# Side-chain changes in a minibinder against PriA

The target was the primosome assembly protein PriA from Enterobacterales, which helps restart stalled DNA replication. The sequence used may represent a single domain.

Target sequence: MQLPPWTSHVLIRAEDHNNQQAPLFLQQLRNLLQASPLADDKLWVLGPVPALAPKRGGRWRWQILLQHPSRVRLQHIVSGTLALINTLPEARKVKWVLDVDAY

The site spanned several strands and their neighbouring loops and helices, mixing hydrophobic and charged side chains. The binder, 69 residues long, met it mainly with two helices and a strand.

Starting binder: RLSEEEMYENFVKAYKEVFGTEPLDEYMRAYYIVVAYEPRLEAAEAAGTPRRRIYKNEKGEIVTEIVGQ

Here is the predicted structure of the unmutated complex.
Amino acid sequence: MQLPPWTSHVLIRAEDHNNQQAPLFLQQLRNLLQASPLADDKLWVLGPVPALAPKRGGRWRWQILLQHPSRVRLQHIVSGTLALINTLPEARKVKWVLDVDAY
Amino acid sequence: RLSEEEMYENFVKAYKEVFGTEPLDEYMRAYYIVVAYEPRLEAAEAAGTPRRRIYKNEKGEIVTEIVGQ
Repeated sequence: MQLPPWTSHVLIRAEDHNNQQAPLFLQQLRNLLQASPLADDKLWVLGPVPALAPKRGGRWRWQILLQHPSRVRLQHIVSGTLALINTLPEARKVKWVLDVDAY
Repeated sequence: RLSEEEMYENFVKAYKEVFGTEPLDEYMRAYYIVVAYEPRLEAAEAAGTPRRRIYKNEKGEIVTEIVGQ
């Protein structure tokens, strides 16, 4: 299975010493995003799943991937996602990062 | 390099440890897509392909950084 080159991607990673924290944060974020007006019919939210190197430096690494055919819409979704992250108490418990145009 | 079957087994074990249940089919499909994506991301990073990285610094500020060349 290959990722299509016609979609735009945003990778959201989170890590913590506790293997429960990153996936909890990412699941909550996914739930908020999918319930929000940001999520249209063409947005795919994949994960939470472990990173390929699931533990590094004593921290457990998890991720979700956002896919959308419109690069412009995805940039708008990124801005809205940052606002949603600010509403989550679990976001303060993990080290998180967004990689935009990670494809 | 891990085989696709080994990566799947590692994923299922990690998922069960955290969520206490077998992954749904959509999570399994998501895992294959994401693990295929990660090597491409690493290759792009090594090649100096520019991308935006957004994170919270130690002061709690949201930072946007351009990584790559």

All structures and outcomes here were computed, and none was measured in an experiment. Each mutant was compared with the template, meaning the best design up to that point.

## Tyrosine 37 to alanine, glutamate 38 to glutamine, arginine 53 to glutamine

If these changes were made, binding was predicted to suffer. In the binder's second helix, Ala37 lost tyrosine's packing against target His9 and Leu65, and Gln38 lost the salt bridge to target Arg13. On the first strand, Gln53 replaced a salt bridge to target Asp99 with a hydrogen bond. This mutant alone could not show which loss mattered.

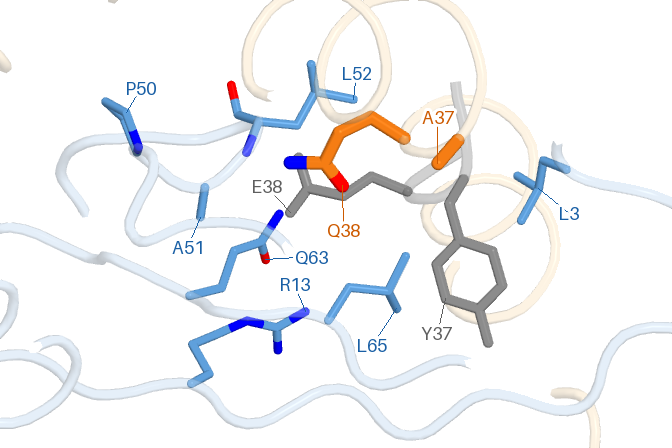
Tyrosine 37 to alanine and glutamate 38 to glutamine near target Arg13 and Leu65, with old side chains gray, new ones orange and target residues blue. Only one of the repeated predictions is pictured each time, with dashes for its possible hydrogen bonds; the text counts only contacts that most of the models share.

## Glutamate 38 to glutamine

With only glutamate 38 changed to glutamine, the binder was expected to bind about equally well. Gln38 gave up target Arg13 but still touched target Leu52 and hydrogen-bonded to target Gln63. This pointed to binder position 37 or 53 for the previous decline. The template stayed.

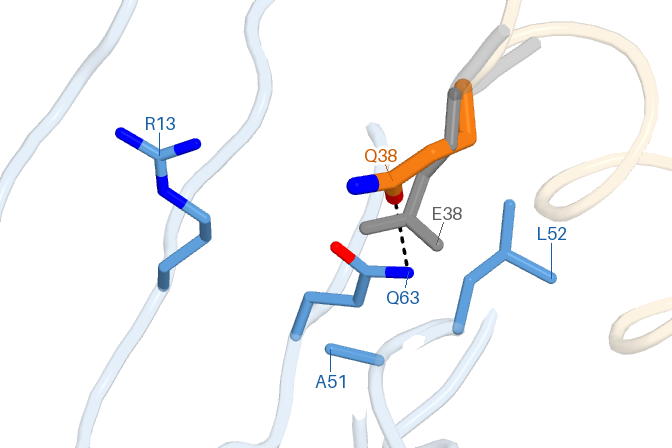
Glutamate 38 to glutamine, beside target Arg13, Leu52 and Gln63.

## Phenylalanine 11 to tyrosine

Following the change of phenylalanine 11 to tyrosine, the modelled complex was about as stable. Either ring reached from the first helix to target Val49 and Pro50, and the added hydroxyl found no target partner. The change was not kept.

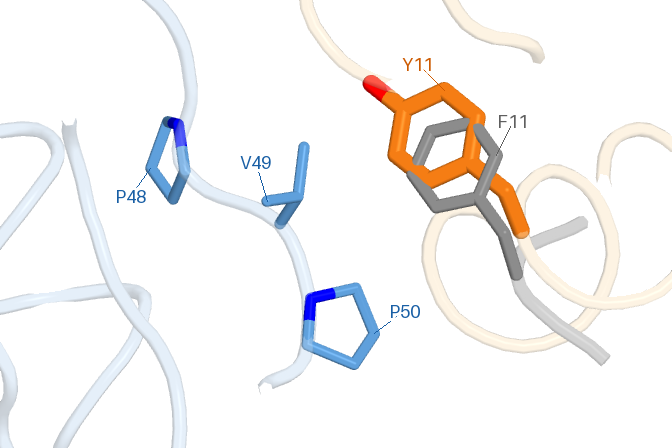
Phenylalanine 11 to tyrosine, beside target Val49 and Pro50.

## Alanine 14 to proline, alanine 30 to glutamate

Swapping in this pair gave a far stronger predicted binder, which became the template. In the second helix, Ala30 had simply rested against target Leu46. Glu30 kept that contact and added a salt bridge to target Arg30 and a hydrogen bond to the backbone of target Gly47.

Pro14, like alanine, only grazed the target from the first helix, although nearby binder Asn10 and Glu17 gained contacts with target Pro54 and Asn19, respectively. Glutamate offered the more obvious explanation, but neither change was tested alone.

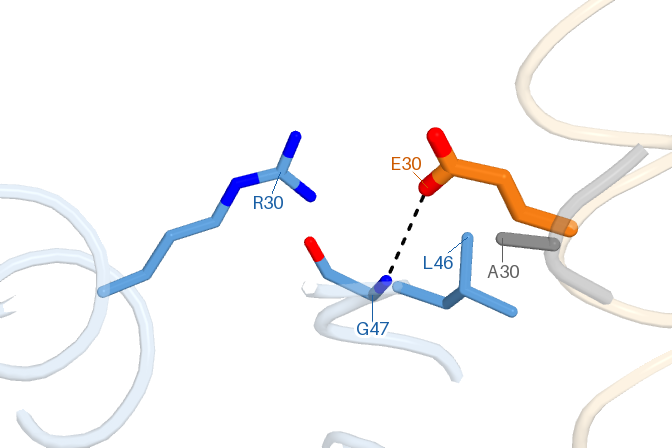
Alanine 30 to glutamate, beside target Arg30, Leu46 and Gly47.

## Tyrosine 37 to asparagine, lysine 56 to glutamate

This mutant's computed binding was far weaker than the template's. Binder Tyr37 had covered target His9, Leu11 and Leu65, whereas the small, polar asparagine met target Leu3 and Leu65. Position 56, on the binder's first strand, touched target Trp96 either way. The lost ring seemed the likelier cause, though the charge reversal could have contributed.

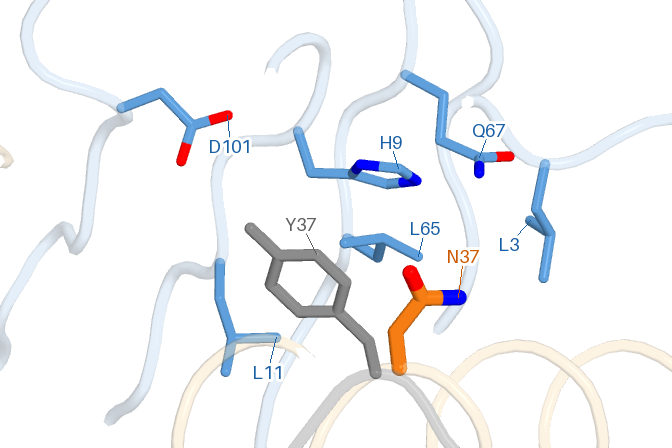
Tyrosine 37 to asparagine, beside target Leu3, His9, Leu11 and Leu65.

## Asparagine 10 to serine, tyrosine 37 to leucine, leucine 41 to phenylalanine

Versus the template, this mutant was predicted to be much the weaker binder. Ser10 still touched target Pro54, but Leu37 retained only target His9. Phe41, a helical turn away, kept leucine's contact with target Asp99 and spread onto target His9 and Leu11. That ring apparently did not make up for the losses, which included binder Glu17's hydrogen bonds to target Asn19 and Gln20.

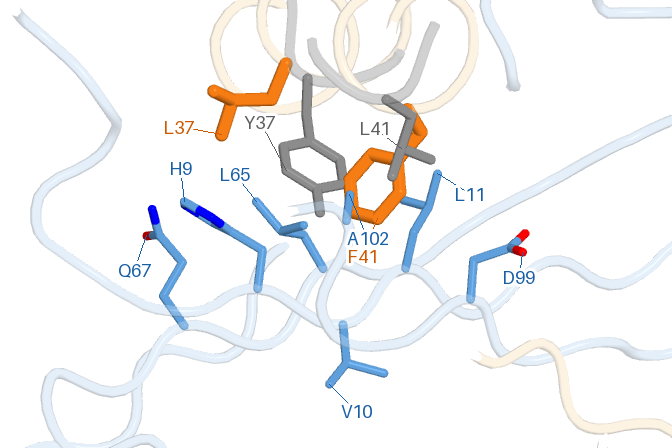
Tyrosine 37 to leucine and leucine 41 to phenylalanine, beside target His9, Leu11 and Asp99.

## Threonine 49 to valine

If threonine 49 were changed to valine, predicted binding would be essentially untouched. This loop threonine had no lasting target contact, and valine merely brushed target Tyr103. The template was retained.

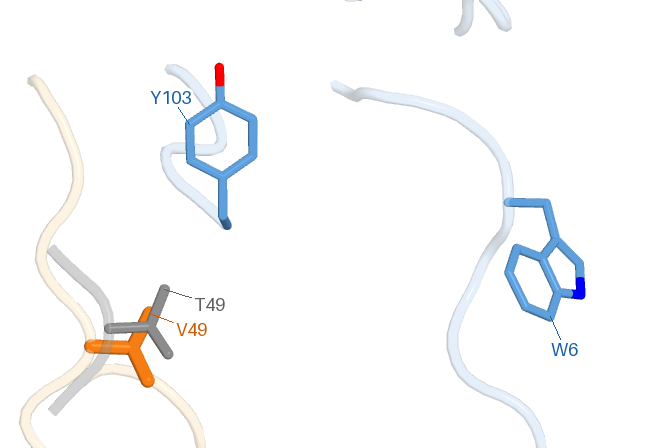
Threonine 49 to valine, near target Trp6 and Tyr103.

## Tyrosine 31 to aspartate, tyrosine 37 to asparagine, tyrosine 55 to leucine

With these tyrosines replaced, the binder was expected to bind far worse. Asp31, in the second helix, lost target Val49 and Pro50, a nonpolar surface ill suited to a carboxylate. Asn37 left tyrosine's patch for target Leu52, while Leu55 on the first strand stayed against target Val97. The binder also shifted and lost its salt bridge to target Arg30, suggesting that the helix rings had helped seat it.

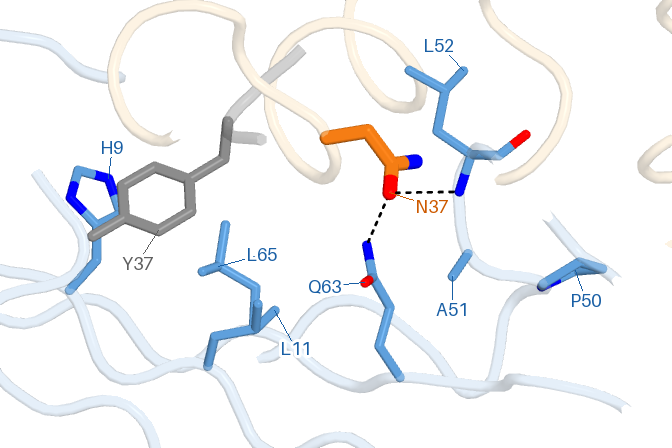
Tyrosine 37 to asparagine, with target His9, Leu11, Leu52 and Leu65.

## Arginine 51 to histidine

Following the change of arginine 51 to histidine, the modelled complex was more stable, and this mutant became the template. On the first strand, arginine had formed a salt bridge with target Asp99. Histidine hydrogen-bonded to that residue instead and added packing against target Val100. A compact ring's fit may have been worth more here than a full charge.

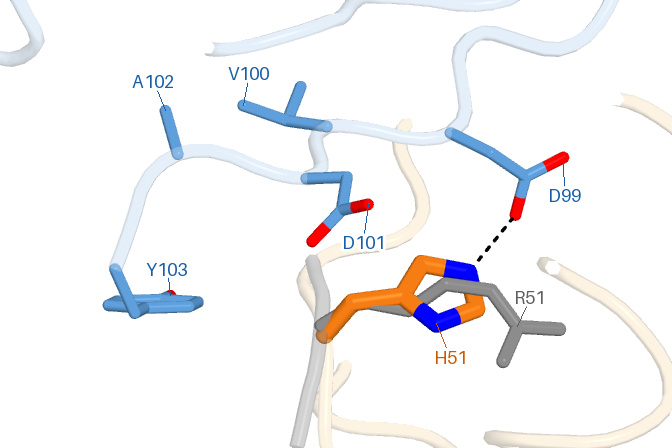
Arginine 51 to histidine, beside target Asp99 and Val100.

## Asparagine 10 to leucine, glutamate 30 to tryptophan, tyrosine 31 to methionine

Swapping in these residues left a weaker predicted binder. Trp30 lay against target Arg30, Leu46 and Gly47 without glutamate's salt bridge or hydrogen bond. Met31 only skimmed target Val49, and Leu10 loosened the contact with target Pro54. Any of these losses could have contributed.

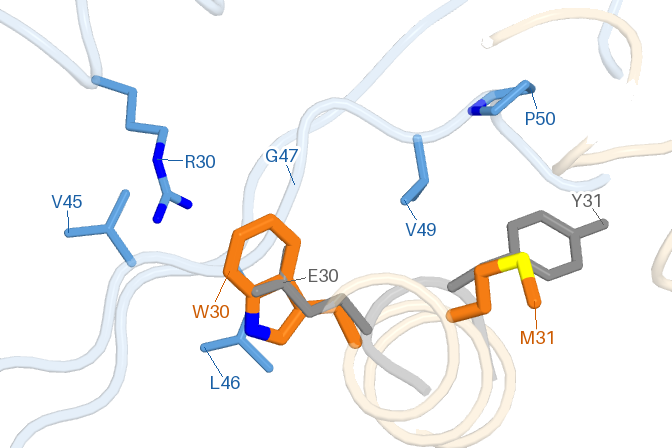
Glutamate 30 to tryptophan and tyrosine 31 to methionine, beside target Arg30, Leu46 and Val49.

## Leucine 2 to tyrosine, asparagine 10 to methionine, histidine 51 to tryptophan

Computed binding for this mutant fell far below the template's. Tyr2, in the opening loop, kept target Leu52, and Met10 moved there from target Pro54. Trp51 still hydrogen-bonded to target Asp99 but traded target Val100 for Ala102. Elsewhere the binder lost contacts with target Asp101 and a salt bridge to target Arg13. No single contact clearly explained so large a drop.

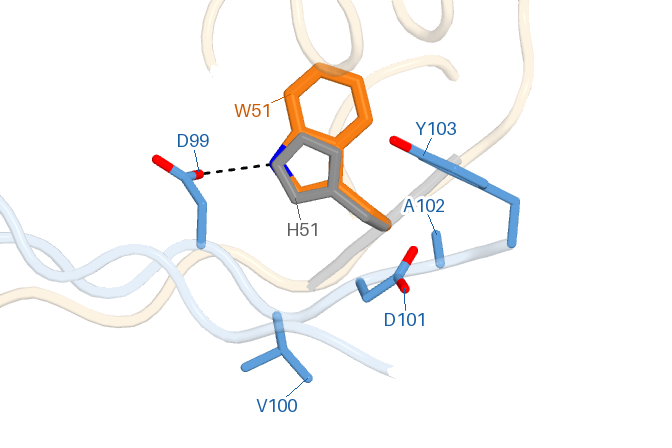
Histidine 51 to tryptophan, beside target Asp99, Val100 and Ala102.

## Leucine 2 to isoleucine, asparagine 10 to tyrosine, arginine 40 to tyrosine

Against the template, this mutant was the weaker binder in the predictions. Tyr10 kept target Pro54 and added target Trp60, and Tyr40 in the second helix firmed up a marginal contact with target Pro4. However, Ile2 let go of target Leu52, and hydrogen bonds to target Gln20 and Asp101 disappeared, perhaps outweighing the new packing.

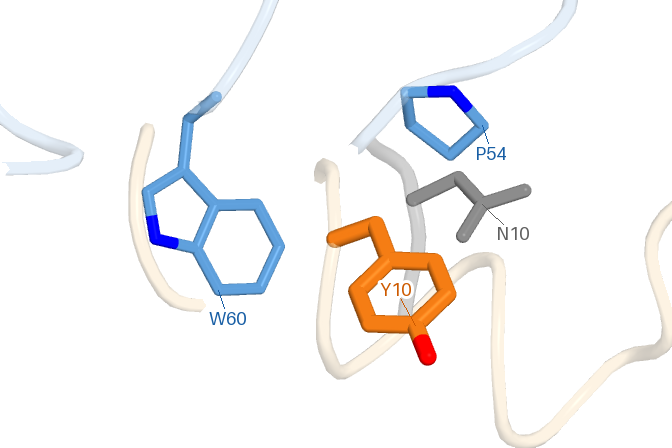
Asparagine 10 to tyrosine, beside target Pro54 and Trp60, with the old binder overlaid on the new pose.

## Tyrosine 27 to threonine, glutamate 38 to glutamine, proline 39 to glutamate

If these second-helix changes were made, binding was predicted to improve, and all were carried forward. Thr27 gave up tyrosine's contacts with target Gly47 and Pro48, and Gln38 kept those glutamate had made in this template. Glu39 reached target Leu52, which proline had not. Removing proline may also have eased the helix backbone, but that change was not isolated.

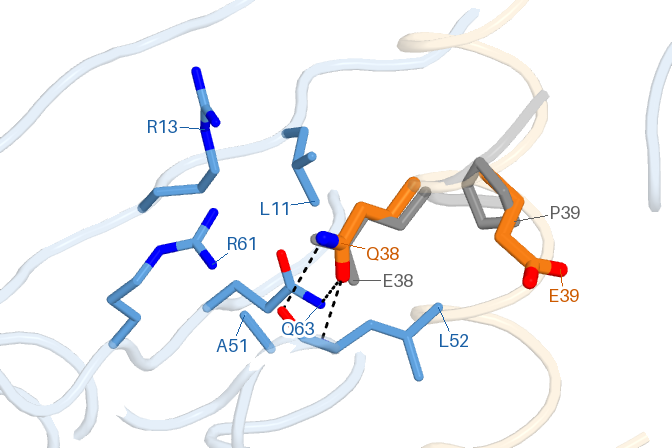
Glutamate 38 to glutamine and proline 39 to glutamate, beside target Leu52 and Gln63.

## Glutamate 30 to tyrosine

With glutamate 30 changed to tyrosine, the binder was expected to bind about as well, and the template stood. Tyr30 kept only the packing against target Leu46. The salt bridge to target Arg30 thus seemed dispensable here, a warning against crediting it with the earlier large gain.

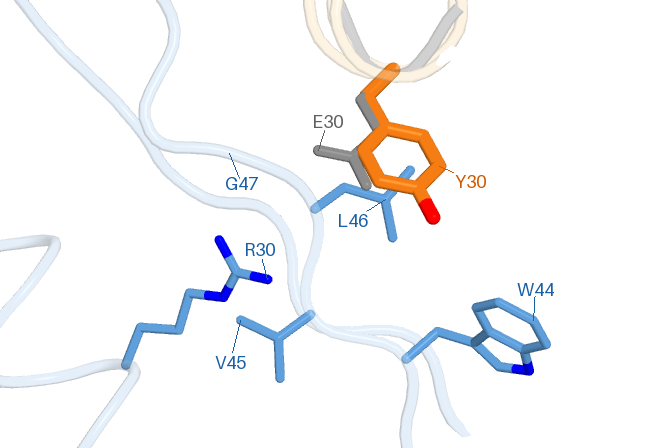
Glutamate 30 to tyrosine, beside target Arg30 and Leu46.

## Tyrosine 15 to arginine, isoleucine 54 to glutamine, isoleucine 62 to methionine

Following these changes, the modelled complex was less stable. Arg15 in the first helix kept target Trp62 and hydrogen-bonded to the backbone of target Pro48, but neighbouring binder Pro14 lost its contacts. Gln54 preserved strand pairing with target Leu98 while losing isoleucine's packing against target Leu82. Met62, on the second strand, reached that leucine as well as target Trp96, apparently without compensating.

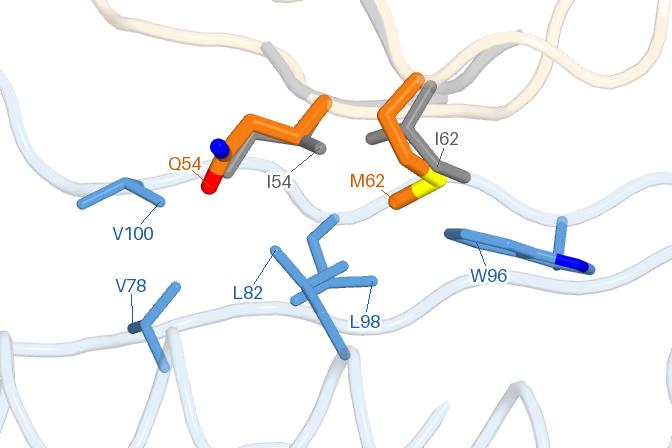
Isoleucine 54 to glutamine and isoleucine 62 to methionine, beside target Leu82, Trp96 and Leu98.

## Proline 14 to phenylalanine, histidine 51 to arginine

Swapping in this pair weakened predicted binding. Phe14 touched target Pro54 and Trp60 but lacked the hydrogen bond from proline's backbone to target Asn19. Arg51 made only glancing contact with target Asp99. The result agreed with the earlier preference for histidine, although position 14 may have shared the blame.

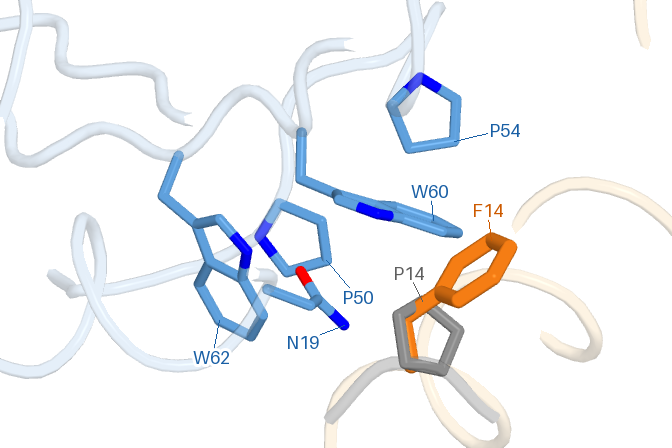
Proline 14 to phenylalanine, beside target Asn19, Pro54 and Trp60.

## Glutamine 38 to arginine

For glutamine 38 to arginine, computed binding was on par with that of the template, which stayed. Arg38 exchanged target Leu52 for Leu11 and kept the hydrogen bond to target Gln63. It also approached target Arg13 and Arg61, and the contacts did not explain why these like charges were tolerated.

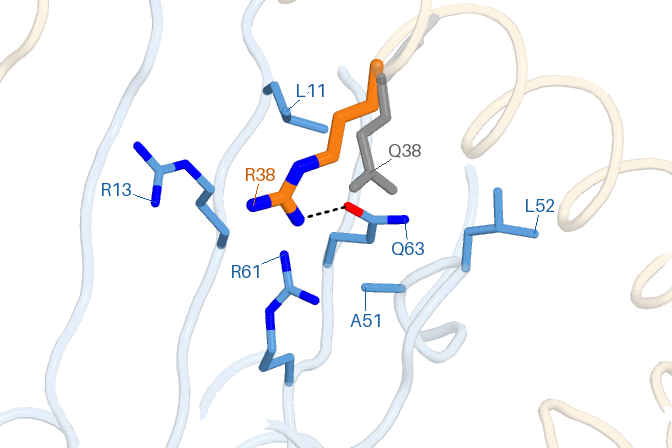
Glutamine 38 to arginine, beside target Arg13, Arg61 and Gln63.

## Glutamate 30 to glutamine, tyrosine 37 to phenylalanine, glutamine 38 to glutamate

Versus the template, this mutant was predicted to be a similarly good binder, and it was not adopted. Gln30 lost the salt bridge to target Arg30, while Glu38 gained one to target Arg13. Phe37 still covered target His9, Leu11 and Leu65, suggesting that the ring mattered more than its hydroxyl.

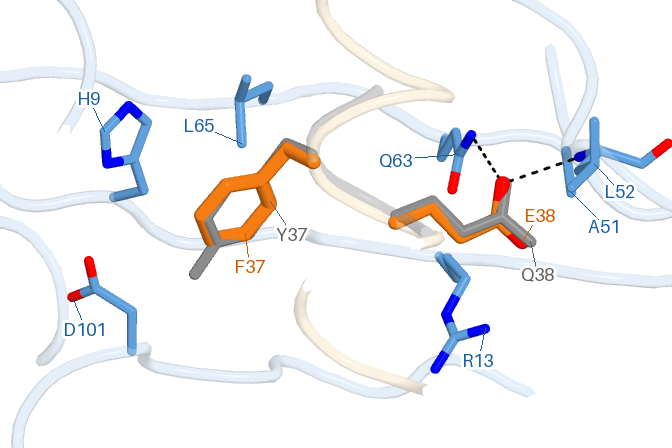
Tyrosine 37 to phenylalanine and glutamine 38 to glutamate, beside target His9, Arg13 and Leu65.

## Glutamine 38 to glutamate

If glutamine 38 alone were changed to glutamate, predicted binding would stay about the same. Glu38 kept glutamine's hydrogen bonds, adding a salt bridge to target Arg13 and packing against target Leu11 and Ala51. The cost of stripping water from a charge may have offset those gains. The template was unchanged.

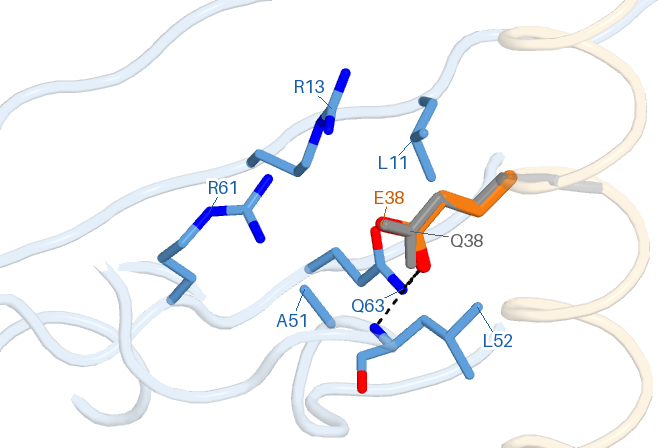
Glutamine 38 to glutamate, beside target Leu11, Arg13 and Gln63.

## What the predictions favored

The best design was predicted to bind far better than the start. It carried alanine 14 to proline, tyrosine 27 to threonine, alanine 30 to glutamate, glutamate 38 to glutamine, proline 39 to glutamate and arginine 51 to histidine.

Final binder: RLSEEEMYENFVKPYKEVFGTEPLDETMREYYIVVAYQERLEAAEAAGTPHRRIYKNEKGEIVTEIVGQ

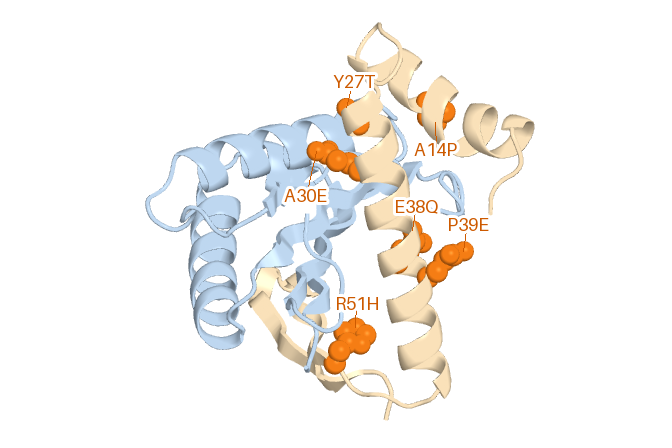
The final complex, with the target pale blue, the binder pale orange and side chains differing from the start as orange spheres.

On the binder's second helix, the predictions favored an aromatic ring at 37 over target His9, Leu11 and Leu65, and tyrosine at 31 against target Val49 and Pro50, though both lessons came from combined changes. Charge seemed less important. Position 30 accepted glutamate, glutamine or tyrosine, each touching target Leu46, and position 38 accepted glutamate, glutamine or arginine, each hydrogen-bonding to target Gln63.

On the first strand, histidine at 51 was the only improvement shown in isolation. Binder Arg52 and Ile54 paired with the target backbone, and Ile54 also supplied a hydrophobic partner for target Leu82. On the first helix, position 11 took phenylalanine or tyrosine, while Val18 and Phe19, never varied, covered target Pro23 and Trp62. Binder Pro14, Thr27 and Glu39 belonged to favored combinations.

The predictions disfavored combinations that removed the rings at binder positions 31 or 37, made 54 polar or enlarged 51, even when new contacts appeared elsewhere.